Nanobody variants against a Sporosarcina ketopantoate reductase family protein

Target sequence: MLRKVLINCMINPLTAILQLRNGELLERKHAKILFDELFLEISNAFPEMQESLPKDAIEEVCRKTALNQSSMLKDRLNGNSMEIETIVTAVIKMAEKKGTPLPILKTLEKILFVLDGDDCS

Starting nanobody, numbered sequentially rather than by an antibody scheme: EVQLQASGGGFVQPGGSLRLSCAASGYPVSRYITGWFRQAPGKEREFVSAILGGRYGLTYYADSVKGRFTISRDNSKNTVYLQMNSLRAEDTATYYCAPIDVRYSSVLDVPELYWGQGTQVTVSS

All structures and binding outcomes here are computed predictions, not measurements.

1. Q: Is L58A with Y104W likely to strengthen binding over the starting nanobody, our first reference? A: Yes, likely, and this variant becomes the reference. In CDR2, A58 gives up leucine's packing against target E27 but keeps the backbone hydrogen bond. In CDR3, W104 makes the same backbone bonds to target R21 and Q69 as tyrosine. Binder Y60 loses its bond to the backbone of target R63. These contacts do not explain the gain.

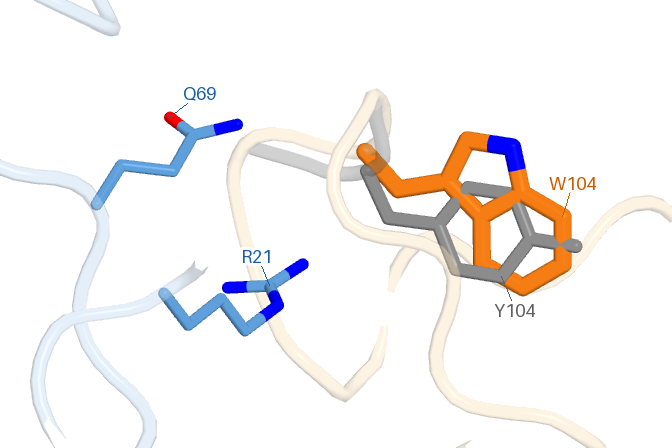
Y104W beside target R21 and Q69, with the old side chain gray, the new one orange and target residues blue. Here and below, any dashes link polar atoms that lie close in one sampled model; the text follows the consensus of the predictions, so the two can differ.

2. Q: Could you help me understand how P28T with V102A affects recognition of the target? A: Recognition is predicted to improve, and both substitutions carry forward. Binder position 28, in CDR1, has no lasting contact either way. In CDR3, V102 rests against target Q19, L20 and R21; alanine keeps only the L20 packing, along with the backbone bond to Q69. Binder R103 now reaches target L77. A smaller residue may let the loop settle better, though P28T could also contribute.

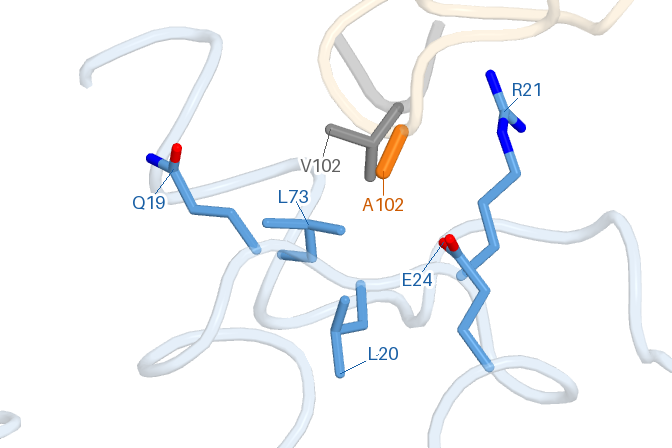
V102A among target Q19, L20, R21, E24 and L73.

3. Q: Should G57S with D101W be considered a gain-of-binding variant? A: No, it is predicted to lose a great deal of binding, and the model cannot place it reliably. In the reference, G57 in CDR2 makes a backbone bond to target E27, and D101 in CDR3 makes one to target R21. Serine may restrict a turn that needs glycine's flexibility, or tryptophan may be too bulky.

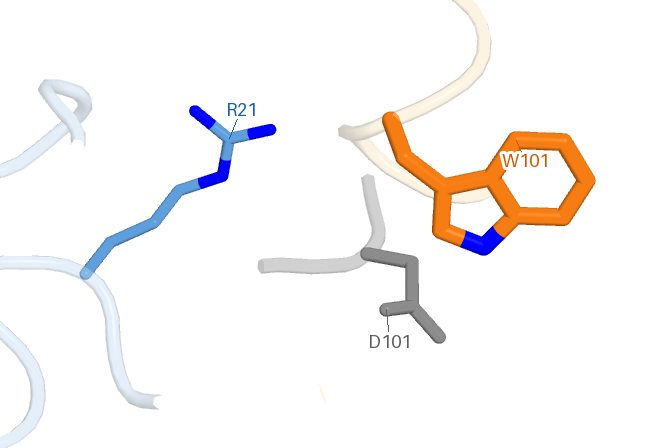
D101W near target R21, with the variant laid onto the reference pose.

4. Q: Is R55Q likely to strengthen binding? A: Yes, likely, so it joins the reference. This CDR2 residue keeps its backbone bonding to target E27, while its packing shifts from target K29 to E27. Arginine puts a positive charge beside a lysine, and neutral glutamine plausibly relieves that repulsion. As the only substitution, it earns the credit.

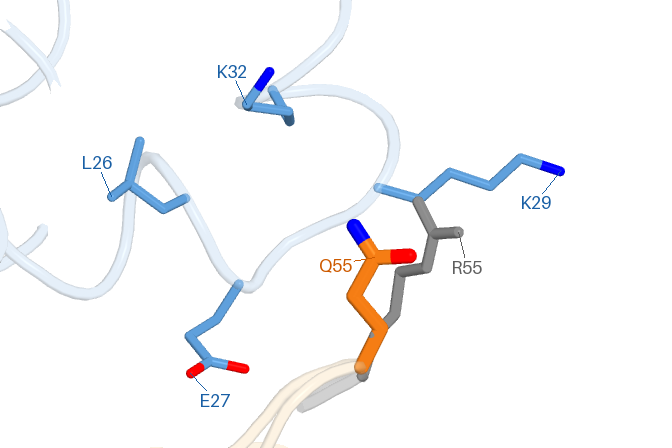
R55Q with target L26, E27, K29 and K32.

5. Q: What does S105N do to recognition of the target? A: Recognition is predicted to suffer, so serine stays. Both serine and asparagine at this CDR3 position only graze target R21 and Q69. The contacts offer no explanation, although a larger side chain might alter the loop's shape.

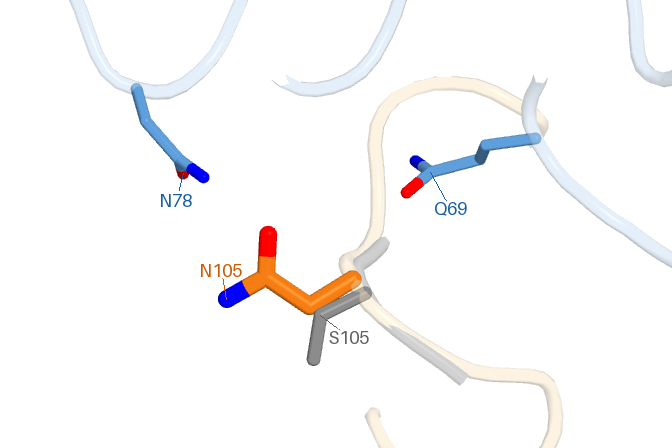
S105N near target Q69 and N78.

6. Q: Does the combination of L52P, Y56I and A102P count as a gain-of-binding variant? A: No, the predicted loss is large, and no dependable complex emerges. In the reference, L52 in CDR2 lies against target G23 and E27, and Y56 both contacts E27 and bonds to it through the backbone. A102 touches target L20 and makes a backbone bond to Q69. Proline lacks an amide hydrogen and constrains the chain, so it could distort either loop, while isoleucine removes the aromatic surface at 56.

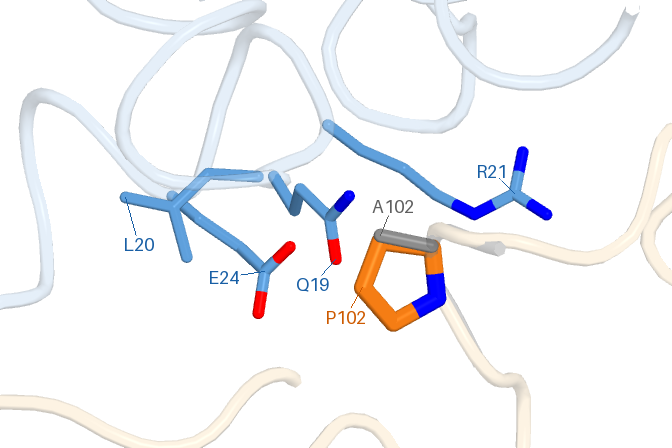
A102P beside target Q19, L20, R21 and E24.

7. Q: Are I33L and W104L together likely to strengthen binding? A: No, they probably weaken it greatly. In CDR1, I33 contacts target E24 and L67, whereas leucine reaches only L67. L104 preserves the backbone bonds to target R21 and Q69, yet binder I100 loses contact with R21 and binder V107 with L67. Isoleucine's branching or tryptophan's ring may help support the neighbouring CDR3 residues.

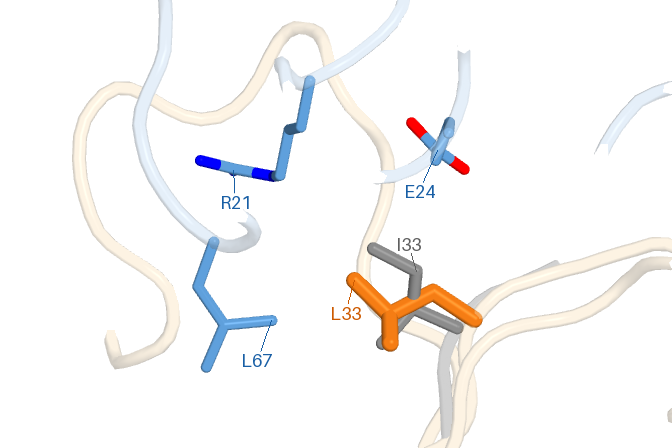
I33L with target R21, E24 and L67.

8. Q: I wonder how I33V, R103L and S105D together affect recognition. A: Recognition is expected to suffer badly. V33 keeps target E24 but no longer reaches L67. In CDR3, L103 retains arginine's contact with target L77 and adds Q19, while D105, like serine, only brushes target R21 and Q69. Losing hydrophobic contact with L67 is one possible cause, but the loop also loses a positive charge and gains a negative one.

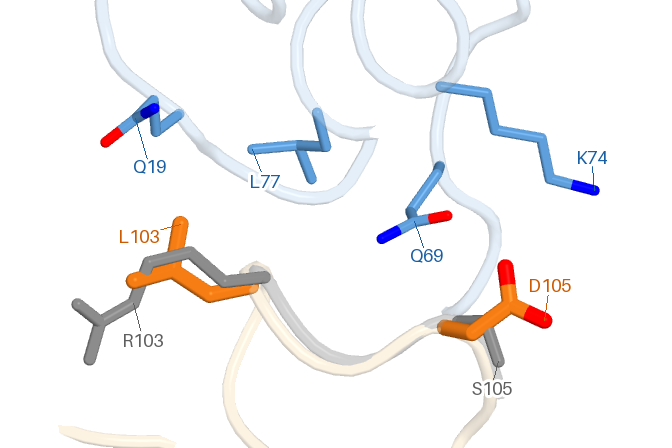
R103L and S105D with target Q19, Q69, K74 and L77.

9. Q: Should the combination of Y32N, S106E and L113Q be considered a gain-of-binding variant? A: Yes, it is predicted to gain binding and becomes the reference. In CDR1, N32 loses tyrosine's faint contact with target R28. In CDR3, position 106 stays at the fringe of target R21, and position 113 has no persistent contact before or after. Binder I33 now also rests against R21. Glutamate may complement that arginine's charge, but no salt bridge appears and no substitution can be singled out.

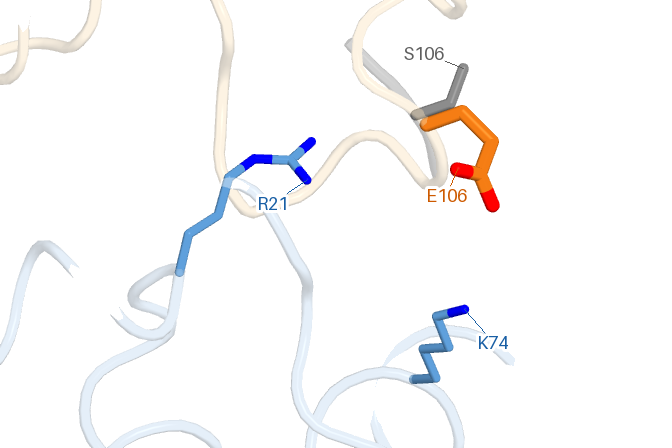
S106E near target R21 and K74.

10. Q: Is Q55E with R103Y likely to strengthen binding? A: No, it probably weakens it severely. E55 keeps glutamine's backbone bonding to target E27. Y103 still touches target L77, and adds both packing and a hydrogen bond with Q19. Despite those additions, the variant may suffer from placing a negative charge beside E27, or from giving up arginine at 103.

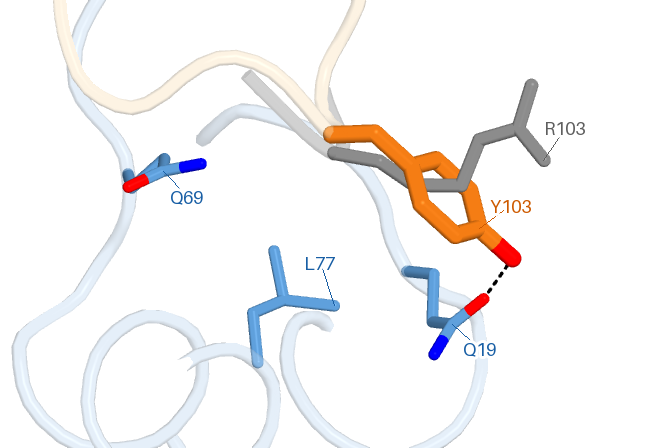
R103Y with target Q19, Q69 and L77.

11. Q: How do L52D and E106Q change the way the binder recognises the target? A: Predicted recognition falls sharply, leaving the binder's position uncertain. L52 normally covers target G23 and E27, so aspartate would replace a hydrophobic contact with a negative charge on an already acidic patch. That seems the likelier problem, although E106Q also removes a charge at the edge of target R21.

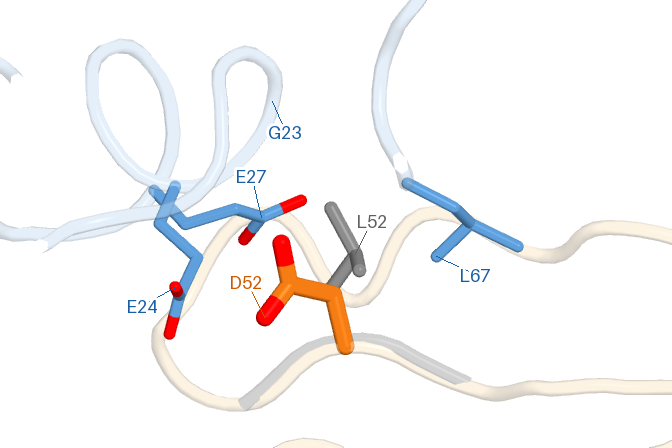
L52D, laid onto the reference pose, with target G23, E24, E27 and L67.

12. Q: Do G54A, D101N and S105V make a gain-of-binding variant? A: No, the model predicts a heavy loss and finds no convincing docking. In the reference, G54 in CDR2 skims target E27, D101 makes a backbone bond to target R21, and S105 lies just within reach of R21 and Q69. Lost flexibility at 54, lost charge at 101 or added branching at 105 could each unsettle a binding loop.

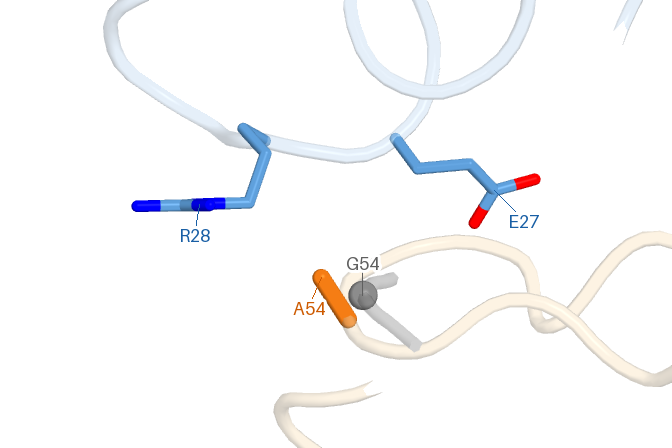
G54A beside target E27 and R28.

13. Q: Is I33Q with A102L likely to strengthen binding? A: No, it is probably far weaker, with no trustworthy arrangement of the complex. I33 spans target R21, E24 and L67, and glutamine would make that hydrophobic contact polar. A102 sits against target L20 with its backbone bonded to Q69, where leucine may be too large. Either change could be responsible.

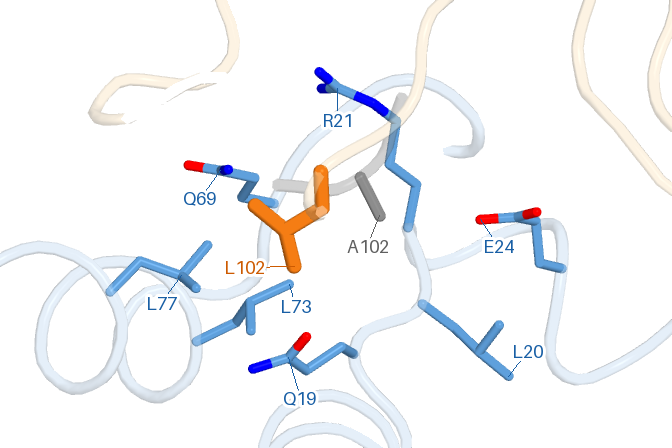
A102L, laid onto the reference pose, with target Q19, L20, R21, E24, Q69, L73 and L77.

14. Q: Could you explain the effect of A102V, E106N and V107P on recognition? A: Recognition is predicted to suffer. Restoring valine at 102 recovers packing with target Q19 and R21, while keeping L20 and the backbone bond to Q69. N106 loses the marginal contact with R21, and P107 only grazes target L67, which V107 rests against. The reduced CDR3 contact may be the cost, though the result also fits a preference for alanine at 102.

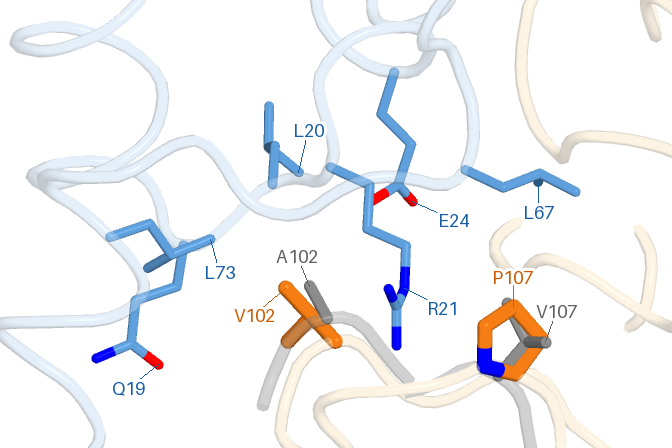
A102V and V107P with target Q19, L20, R21, E24, L67 and L73.

15. Q: Should G53H with V107E be considered a gain-of-binding variant? A: No, computed binding drops steeply. In CDR2, G53 scarcely meets target E27, whereas histidine hydrogen-bonds to target E24 and lies against R28. Binder S105 also gains a backbone bond to target R21. However, E107 loses valine's contact with target L67, binder I33 loses R21 and L67, and binder Q55 gives up some backbone bonding to E27. The new polar contacts apparently cannot offset this disruption.

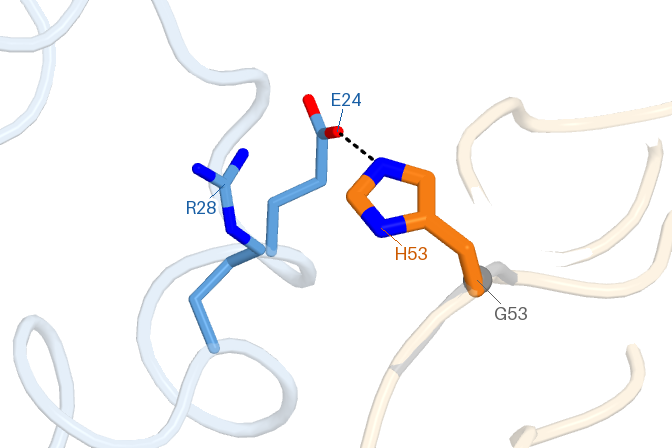
G53H with target E24 and R28.

16. Q: Are G54A, G57N and A102Y together likely to strengthen binding? A: No, they probably weaken it drastically, and the model settles on no credible binding mode. The reference's glycines lie in the CDR2 turn at target E27, with G54 lightly touching it and G57 bonded through the backbone. Side chains there may strain the turn. Tyrosine may also crowd the spot where A102 meets target L20 and bonds to Q69.

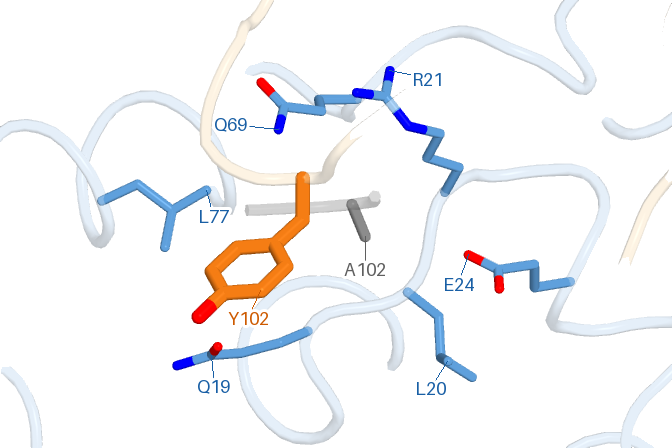
A102Y among target Q19, L20, R21, E24, Q69 and L77.

17. Q: I wonder what D101E does to recognition of the target. A: Recognition is expected to suffer, so aspartate stays. Glutamate preserves both the charge and the backbone bond to target R21, and binder Q55 even gains packing with target E27. The contacts leave the loss unexplained; aspartate's shorter side chain may better support the shape of CDR3.

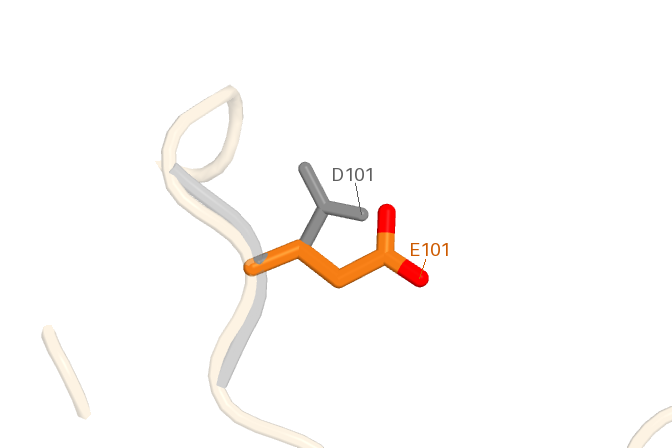
D101E, with no target residue close enough to be drawn.

18. Q: Is Q55S with V107P a gain-of-binding variant? A: No, it is predicted to lose much of its binding and cannot be docked with confidence. In the reference, Q55 bonds to target E27 through the backbone and V107 contacts target L67. Variant 14 still docks with V107P, which casts suspicion on serine or on the pairing, although that variant carries other substitutions.

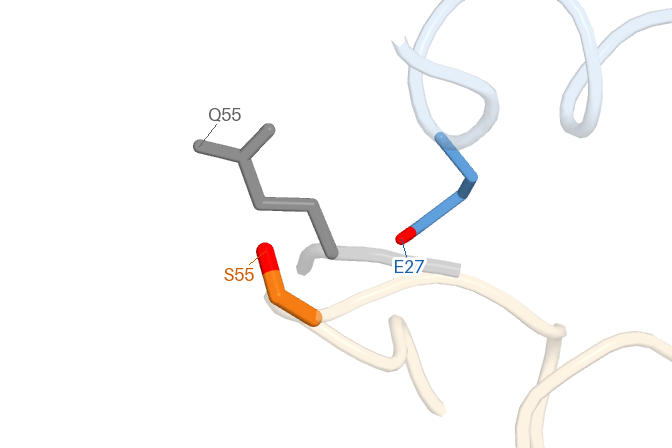
Q55S near target E27, with the variant laid onto the reference pose.

The best design overall is variant 9, carrying P28T, Y32N, R55Q, L58A, V102A, Y104W, S106E and L113Q. Its predicted binding is far better than the starting nanobody's, with moderate confidence in the modelled interface.

Final sequence: EVQLQASGGGFVQPGGSLRLSCAASGYTVSRNITGWFRQAPGKEREFVSAILGGQYGATYYADSVKGRFTISRDNSKNTVYLQMNSLRAEDTATYYCAPIDARWSEVLDVPEQYWGQGTQVTVSS

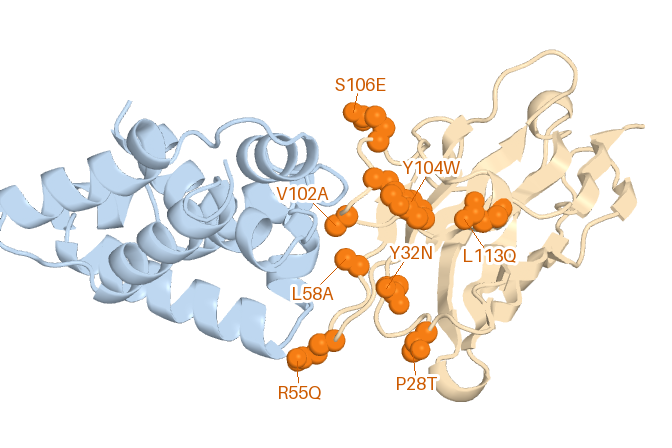
The final complex, with the target pale blue, the binder pale orange and side chains that differ from the start as orange spheres.

What does this target want from a binder? The predictions favor two loops held largely by backbone hydrogen bonds: binder residues 55 to 58 at target E27, and 101, 102 and 104 at target R21 and Q69. Hydrophobic side chains complete the interface. Binder I33, F47, A50 and V107 gather around target L67, L52 covers G23 and E27, Y56 lies against E27, Y60 meets A66, and I100 meets R21.

Single substitutions give the clearest preferences: glutamine over arginine at 55, aspartate over glutamate at 101, and serine over asparagine at 105. Combined substitutions more tentatively favor isoleucine at 33, glycines at 53, 54 and 57, alanine at 58 and 102, arginine at 103 against target L77, tryptophan at 104 and glutamate at 106.

The predictions argue against acidic side chains near target E27, proline at the loops' contact positions, bulk at 102, and polar replacements for the residues around target L67. Extra contacts alone are a poor guide, since several variants add them and still lose predicted binding.